Client: The target is a sugar transferase from Actinomycetes: MTLRTDSNRSLRILDLAVVGLTSPGWGPLLAGCALLCRVAQGAPVIFTQERAGLHAEPFTAYKFRTMINDADSYLDDSGAPTRQRVTPTGALLRRTGLDELPQIANVIRGDMSLVGPRPVLPSWVDRFPEGASHPRFRTRPGLTGLAQIAGRNTVLWSERLTLDTRWSDTASVRLYLSTLLRTPLALLRPTVSADRNAHAVDDLQQPA

The starting nanobody, numbered sequentially along its chain, is: EVQLVESGGGLVQAGGSLRLSCVASGITISFRRLAWYRQPPGNERDWVATINGGKTYYADSVKGRFTVSRDNAKNTLYLQMNSLEPEDTATYYCWDNYFDIWGQGTLVTVSS

In silico complex, binder last:
């Protein structure tokens, strides 16, 4: 059972092939969303954020900007917003998941796969069991994945990590393709929030 | 054709040092994300170290003892292993992130 790395090689080839073959679809969609963001919200169109990827190594994730330019200036002392900061265009992009469409560039670069554990903020790494050694970090993070398509039944972080671990332990071409095919069905459901990580109940930091 | 060829493995006493090399062909290693993994006998392949651009990352078990580096002129990735322990006995592999390609491996045996 030393062959998980060989499965990952097949999955990398599939990532590049799927991205290439589907480019007549996502290419115009990316351009259309970029134009919409530029016209409706102005510059900048792209927002970047550092995320923890393979082996918990940081990488720069690309997204469409979905908030007003000075969003941080509208937080009170507790960190709560003093006004609506998500733009109407931003809300649509978040609801459809299209705000993450620029992350196809991350897939091409090898920072991400199409399928894998959702990339988290680096500040979350130490909250996971075993920290950076957690099994979820043994594969590239993904745009979609087992936890992402599971929807509301992964409310707890421990449940999400169970699914992430299952992916890392059992990744295969069949599971990859199954997950990709199931992703459109998951996208048709309304999201509970703009950030799926924001809905997770943090049950990971148990007293020693 | 992209190939990675490891060399420099062998038998070494505990506390000793060894330098592994991985010569790349078919790609230029500059600025690429490259890594070393190891597979101890009878165990799964474990990540050891990564070099990505100008930054390096290490597994906790090897921090302070191992150093990953590259020589762009020789198109070669290195792993300098110091203060070797019997637990470091494994087949060591180099790996290219972009193409997800592995070398054939080089055996390192650390005797007590």
């Amino acid at each position: 059972m030393t062959l998980r790395t060989d499965s990952n090689r097949s999955l990398r080839i599939l990532d590049l092939a799927v991205v290439g073959l589907t480019s007549p679809g996502w290419g115009p969609l990316l351009a259309g969303c970029a134009l919409l963001c530029r016209v409706a919200q102005g510059a900048p169109v792209i927002f970047t954020q550092e995320r923890a990827g393979l082996h918990a190594e940081p990488f720069t994730a690309y997204k469409f900007r979905t908030m007003i330019n000075d969003a941080d200036s509208y937080l009170d002392d507790s960190g709560a917003p003093t006004r609506q900061r998500v733009t109407p265009t931003g809300a649509l992009l978040r609801r459809t998941g299209l705000d993450e469409l620029p992350q196809i560039a991350n897939v091409i670069r090898g920072d991400m796969s199409l399928v894998g554990p959702r990339p988290v903020l680096p500040s979350w790494v130490d909250r996971f069991p075993e920290g950076a050694s957690h099994p979820r970090f043994r594969t590239r993070p993904g745009l979609t994945g087992l936890a992402q398509i599971a929807g509301r039944n992964t409310v707890l972080w421990s449940e999400r990590l169970t699914l992430d671990t299952r992916w890392s332990d059992t990744a295969s071409v069949r599971l990859y393709l199954s997950t990709l095919l199931r992703t459109p069905l998951a996208l048709l459901r309304p999201t509970v929030s703009a950030d799926r990580n924001a809905h997770a109940v943090d049950d990971l930091q148990q007293p020693a | 054709e992209v190939q990675l060829v490891e060399s420099g493995g062998g038998l070494v006493q505990a506390g000793g040092s060894l330098r592994l090399s991985c010569v790349a062909s078919g790609i230029t290693i500059s600025f690429r994300r490259l890594a070393w993994y190891r597979q101890p006998p009878g165990n799964e392949r474990d990540w050891v170290a990564t070099i990505n651009g100008g930054k390096t990352y290490y597994a906790d078990s090897v921090k302070g003892r191992f150093t990953v580096s590259r020589d762009n002129a020789k198109n070669t990735l290195y792993l300098q292993m110091n203060s070797l322990e019997p637990e470091d006995t494994a087949t060591y592999y180099c790996w290219d992130n972009y193409f997800d390609i592995w070398g054939q491996g080089t055996l390192v045996t650390v005797s007590s």

Consultant: Every structure and binding effect discussed here is a computed prediction, not a measurement.

Client: Does Thr50Asn + Asp100Leu make this nanobody a better binder?

Consultant: No, it is predicted to be a far worse one, with no reliable pose. In the parent, Thr50 in CDR2 hydrogen-bonds to target Glu57, while Asp100 in CDR3 bonds to the backbone of target Arg9 and forms a salt bridge with Arg140. Leucine can do neither of aspartate's jobs, a plausible cause, though the two edits are not separated here.

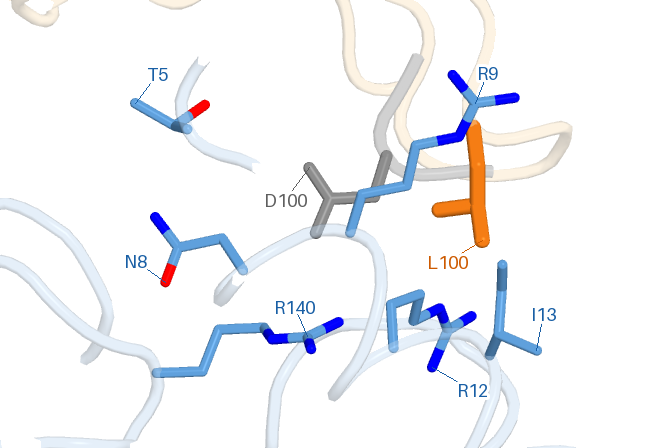
Asp100Leu near target Arg9, Arg12 and Arg140, with the old side chain gray, the new one orange and target residues blue. These views use one predicted model apiece and draw its polar contacts as dashes; the discussion ignores those that don't recur across predictions.

Client: If the Arg33Gly variant were made, would it lose grip on the target?

Consultant: Yes, its predicted grip loosens. Arg33 in CDR1 forms a salt bridge with target Glu57, rests against Leu54 and bonds to its backbone. Glycine has no side chain to replace these contacts. The pose shifts, and although binder Asn52 picks up a hydrogen bond to target Arg109, that apparently fails to compensate.

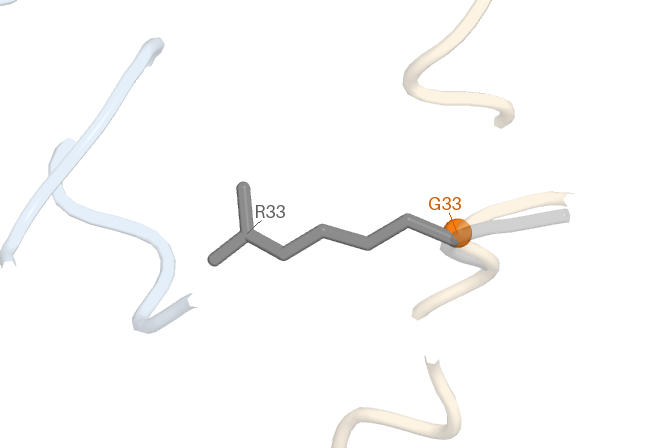
Arg33Gly, with the old binder laid onto the new pose and no target residue close enough to draw.

Client: Could you help me understand the effect of Tyr98Glu + Phe99Met on recognition of the target?

Consultant: Predicted recognition suffers badly, and no dependable pose emerges. In the parent's CDR3, Tyr98 bonds to target Arg12 through its own backbone, and Phe99 only grazes target Arg9. Those modest contacts do not explain so large a loss, and neither edit can be singled out.

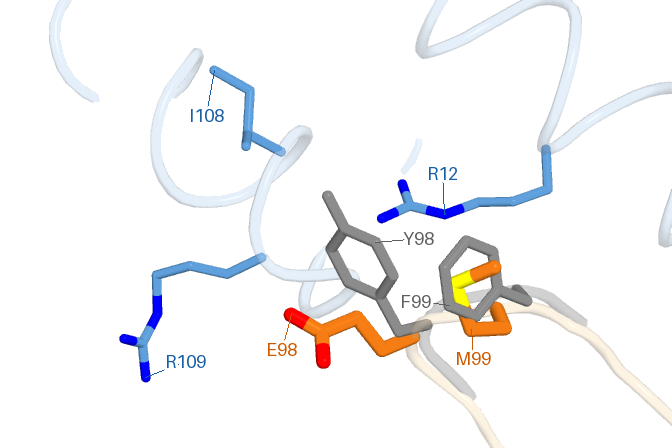
Tyr98Glu + Phe99Met near target Arg12, Ile108 and Arg109.

Client: How does binding shift, if at all, with Asn97Arg?

Consultant: It shifts upward in the prediction, so this design becomes the parent. Asn97 in CDR3 hydrogen-bonds to target Arg140 and the backbone of Gly110. Arginine keeps a backbone bond to Arg140 and reaches two target acids, Glu57 and Asp111. Those salt bridges probably outweigh the repulsion from nearby target Arg109. The pose also shifts, taking binder Arg33 away from target Leu54 and bringing framework Glu44 against target Ser133.

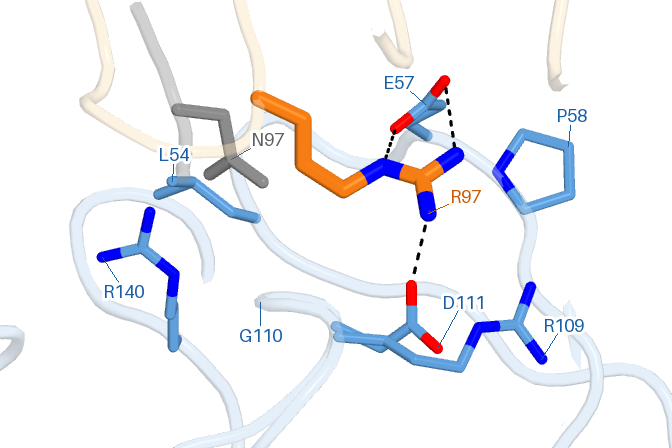
Asn97Arg among target Glu57, Arg109, Gly110, Asp111 and Arg140.

Client: What consequence does Ile101Val have for binding?

Consultant: Predicted binding becomes weaker. This CDR3 position only brushes target Arg9 with either residue, so the contacts offer no explanation. Isoleucine's extra carbon may help support the loop.

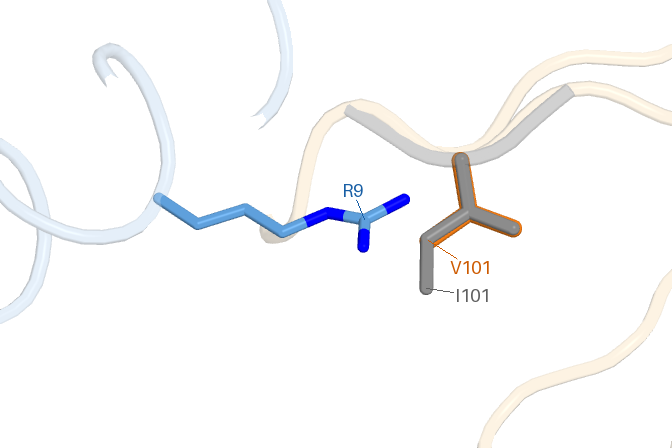
Ile101Val beside target Arg9.

Client: Give a verdict on Asp100Glu: tighter, looser, or the same?

Consultant: Much looser by prediction, without a trustworthy pose. In the parent's shifted pose, Asp100 hydrogen-bonds to target Asn8 and His55, lies against Leu54 and bonds through its backbone to Arg9. Glutamate keeps the charge but is one carbon longer, which suggests that this site needs a precise fit and charge alone is not enough.

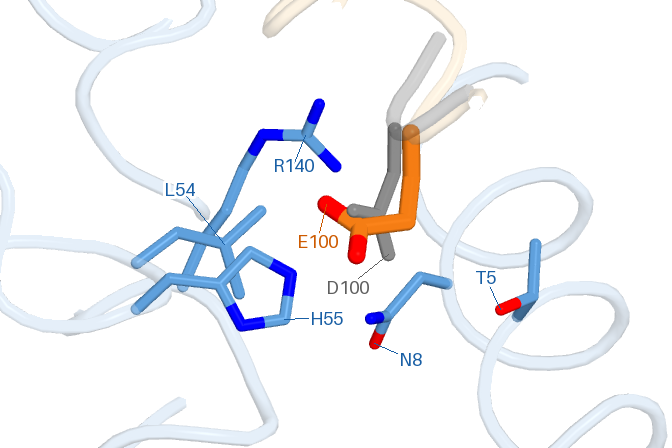
Asp100Glu, with the variant laid onto the earlier design's pose, near target Asn8, Leu54 and His55.

Client: Does Asp100Glu + Ile101Val make a better binder?

Consultant: No, a far worse one is predicted, again with no settled pose. Each edit is unfavorable alone, and shortening the neighbor does not rescue glutamate. Disturbing Asp100's bonds to target Asn8 and His55 may be enough to account for this.

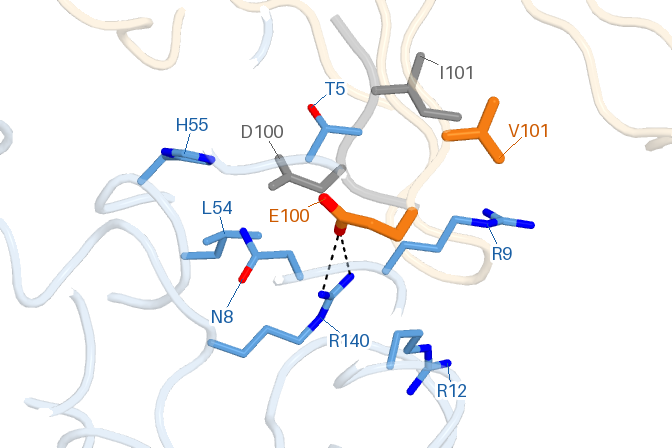
Asp100Glu + Ile101Val near target Asn8, Arg9, Leu54 and His55.

Client: Would the Ala35Leu + Phe99Met variant lose grip?

Consultant: Yes, its modelled grip loosens greatly, and its placement is uncertain. In the parent, Ala35 in CDR1 just reaches target Glu57, and the backbone of Phe99 bonds to target Arg9. Leucine could crowd the first site, or methionine could unsettle CDR3. Both designs containing Phe99Met fare badly, but each includes another edit.

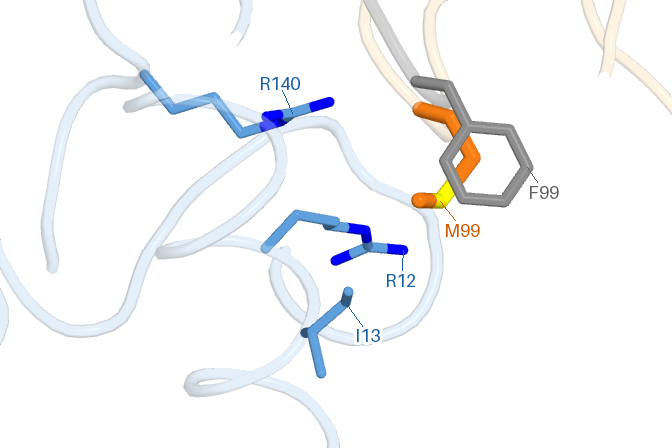
Phe99Met near target Arg12, Ile13 and Arg140.

Client: I wonder how Arg33Tyr affects recognition.

Consultant: Recognition suffers severely in the prediction, which finds no convincing pose. Arg33 now lies against target Arg109, so removing its like charge might seem helpful. Yet neither tyrosine here nor glycine earlier replaces it successfully. Its long, flexible shape may matter more than the repulsion.

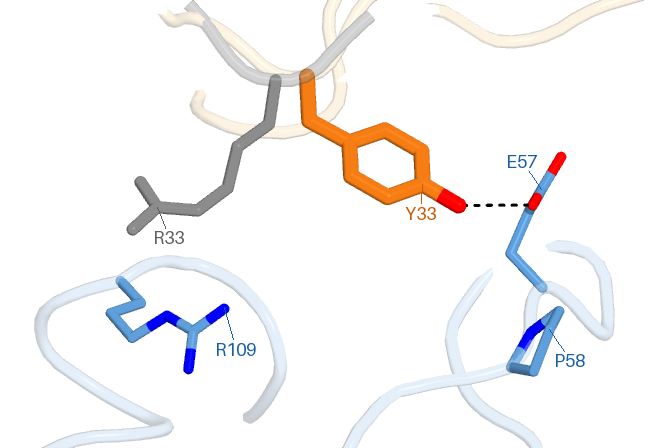
Arg33Tyr near target Glu57, Pro58 and Arg109.

Client: Can you tell me whether binding shifts with Tyr98Trp?

Consultant: Predicted binding stays about level, and the parent is kept. Tyr98 hydrogen-bonds to target Arg12 and rests against Arg12 and Arg109. Tryptophan gives up the bonds to Arg12 but lies against it and Leu16, keeping a backbone bond to Arg140. New nonpolar contact seems to offset what is lost.

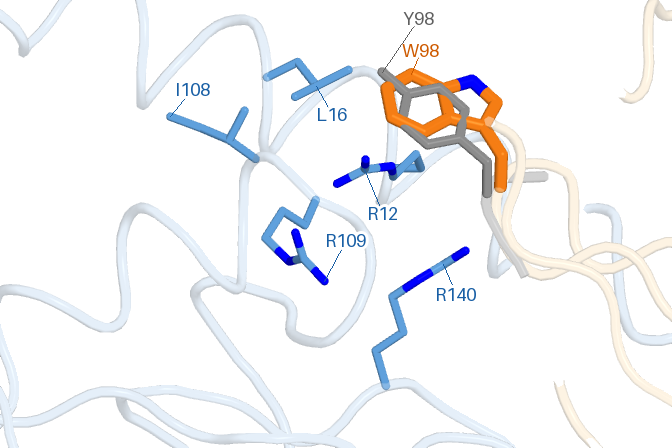
Tyr98Trp among target Arg12, Leu16, Arg109 and Arg140.

Client: What does Thr50Tyr do to binding?

Consultant: Binding is expected to weaken. The tyrosine ring contacts target Glu57 and Pro58, but threonine's hydrogen bond to Glu57 disappears, and framework Trp47 loses its contact with that acid. A small polar side chain seems to suit this spot better than a bulky ring.

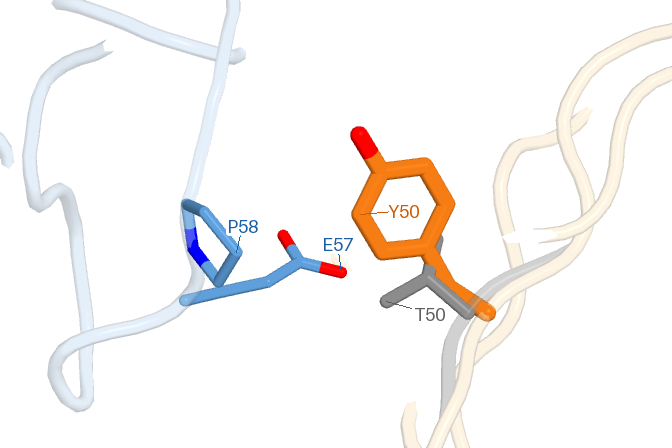
Thr50Tyr beside target Glu57 and Pro58.

Client: Your verdict on Tyr57Arg + Tyr98Glu: tighter, looser, or the same?

Consultant: Tighter, as predicted, and both edits pass into the new parent. Binder Tyr57 in CDR2 has no lasting target contact, whereas arginine forms a salt bridge with target Glu50 and hydrogen-bonds to Thr60 and the backbone of Pro58. Glu98 trades tyrosine's contacts for a salt bridge with target Arg12, while binder Asp100 loses its backbone bond to Arg9. Both new charges meet opposite ones, so either or both may supply the gain. Glu98 is evidently acceptable here, despite its earlier showing alongside Phe99Met.

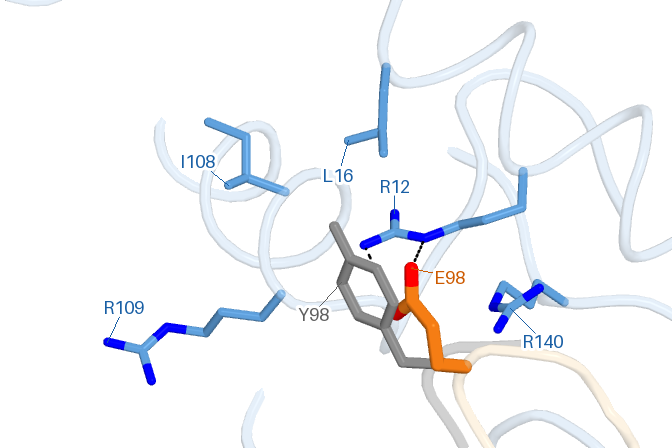
Tyr98Glu near target Arg12, Arg109 and Arg140.

Client: Does Arg57Lys make this a better binder?

Consultant: No, it is predicted to be about the same, so arginine stays. Lysine keeps the salt bridge with target Glu50 but drops the hydrogen bonds to Pro58 and Thr60. That suggests those bonds add little beyond the charge pairing.

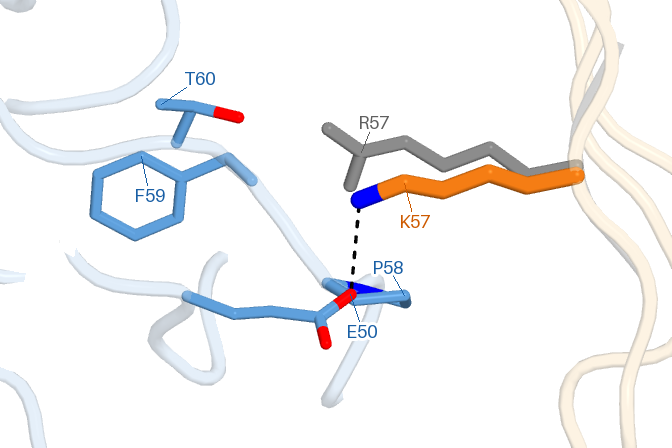
Arg57Lys near target Glu50, Pro58, Phe59 and Thr60.

Client: If Phe99Tyr were made, would the binder lose grip?

Consultant: Yes, its computed grip loosens. Both rings lie against target Arg9, but with tyrosine the backbone bond to that residue goes. Binder Glu98 also loses its salt bridge with target Arg12, Trp95 leaves target Glu57, and Arg97 comes near the like charge of target Arg140. One added hydroxyl appears to disturb much of CDR3.

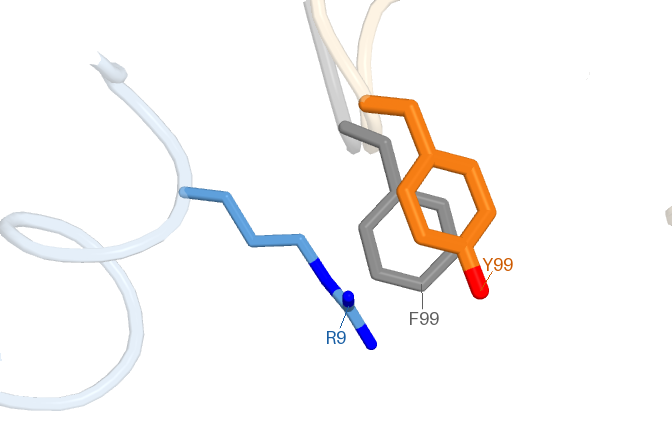
Phe99Tyr beside target Arg9.

Client: Help me understand how Thr50Asn alone affects recognition.

Consultant: Predicted recognition looks essentially the same, and threonine is retained. Asparagine, also small and polar, preserves both the hydrogen bond and the close contact with target Glu57. This points to Asp100Leu as the likelier problem in the first design, although the parent has changed since then.

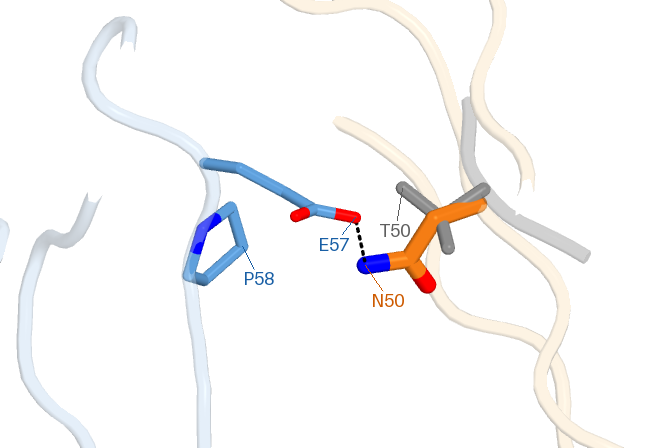
Thr50Asn beside target Glu57 and Pro58.

Client: Which way does binding shift, if at all, with Asn52Asp?

Consultant: It shifts upward in the model, making this the parent. Asn52 in CDR2 has no consistent target contact, while the similarly sized aspartate forms a salt bridge with target Arg109. Its charge may also ease the repulsion between Arg109 and binder Arg33. Elsewhere, binder Arg57 settles against target Phe59, and Phe99 gives up its backbone bond to Arg9.

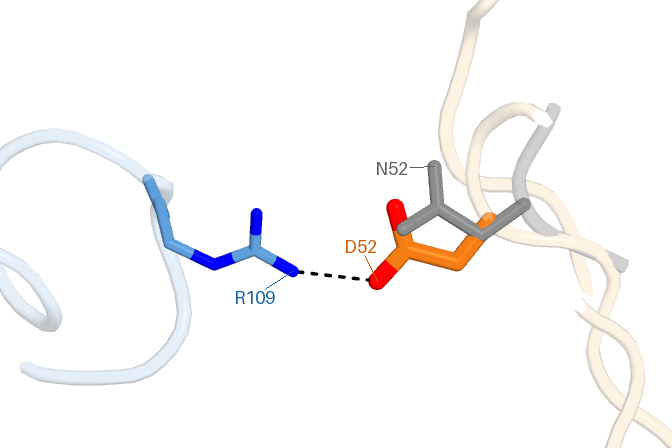
Asn52Asp beside target Arg109.

Client: What consequence does Ala35Arg have?

Consultant: Predicted binding becomes much weaker. Where alanine scarcely meets target Glu57, arginine presses against it and forms a salt bridge, but binder Thr50 loses its packing there. Binder Trp47, Thr50, Trp95 and Arg97 already surround that acid in the parent, so crowding probably costs more than another charge pair returns.

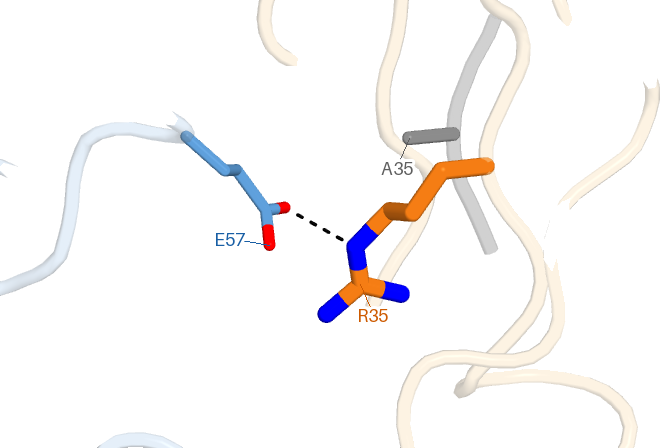
Ala35Arg beside target Glu57.

Client: And the verdict on Ala35Thr: tighter, looser, or the same?

Consultant: Looser, according to the prediction, even though threonine adds a hydrogen bond to target Glu57. The contacts alone do not explain it, but every design that enlarges position 35 loses ground, which suggests there is little room beyond alanine.

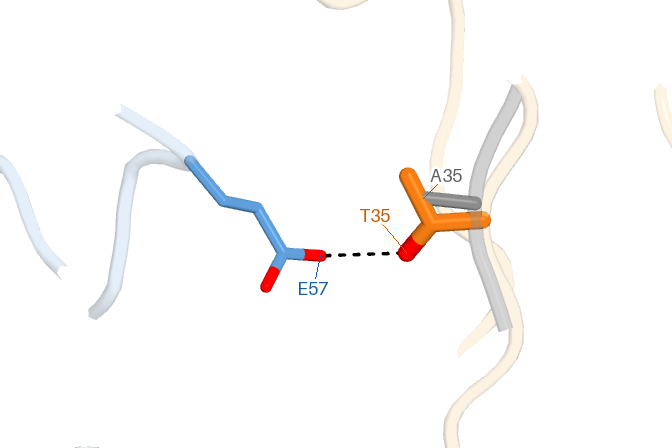
Ala35Thr beside target Glu57.

Client: Which design is best overall?

Consultant: The one carrying Asn52Asp + Tyr57Arg + Asn97Arg + Tyr98Glu, which is predicted to bind far better than the start and has a confidently modelled interface: EVQLVESGGGLVQAGGSLRLSCVASGITISFRRLAWYRQPPGNERDWVATIDGGKTRYADSVKGRFTVSRDNAKNTLYLQMNSLEPEDTATYYCWDREFDIWGQGTLVTVSS

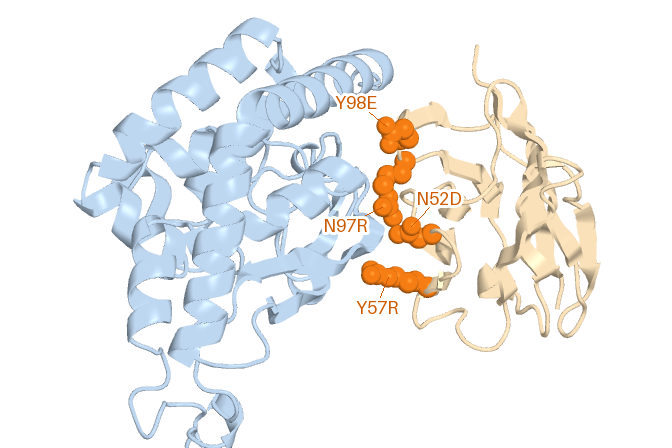
The whole final complex, with the target pale blue, the binder pale orange and side chains that differ from the start as orange spheres.

Client: What does this target want from a binder?

Consultant: The predictions favor matching its charges where there is room. That means arginine at binder position 97 for target Glu57 and Asp111, and aspartate at 52 for target Arg109. They also favor arginine or lysine at 57 for target Glu50 together with glutamate at 98 for target Arg12, although aromatic residues are tolerated at 98.

Elsewhere they favor preserving fit. Binder position 100 calls for aspartate against target Asn8 and His55, and position 50 for a small polar residue, threonine or asparagine, against Glu57. Arg33, Ala35, Phe99 and Ile101 are best kept. Binder Tyr37, Trp47, Trp95 and Trp102 supply aromatic contact along the target's stretch from Leu54 to Pro58, though none is varied here.

The predictions argue against added bulk at 35, a large ring at 50, and assuming that a conservative swap at 99, 100 or 101 is harmless. Even a new salt bridge or hydrogen bond can come with weaker predicted binding when the side chain making it fits poorly.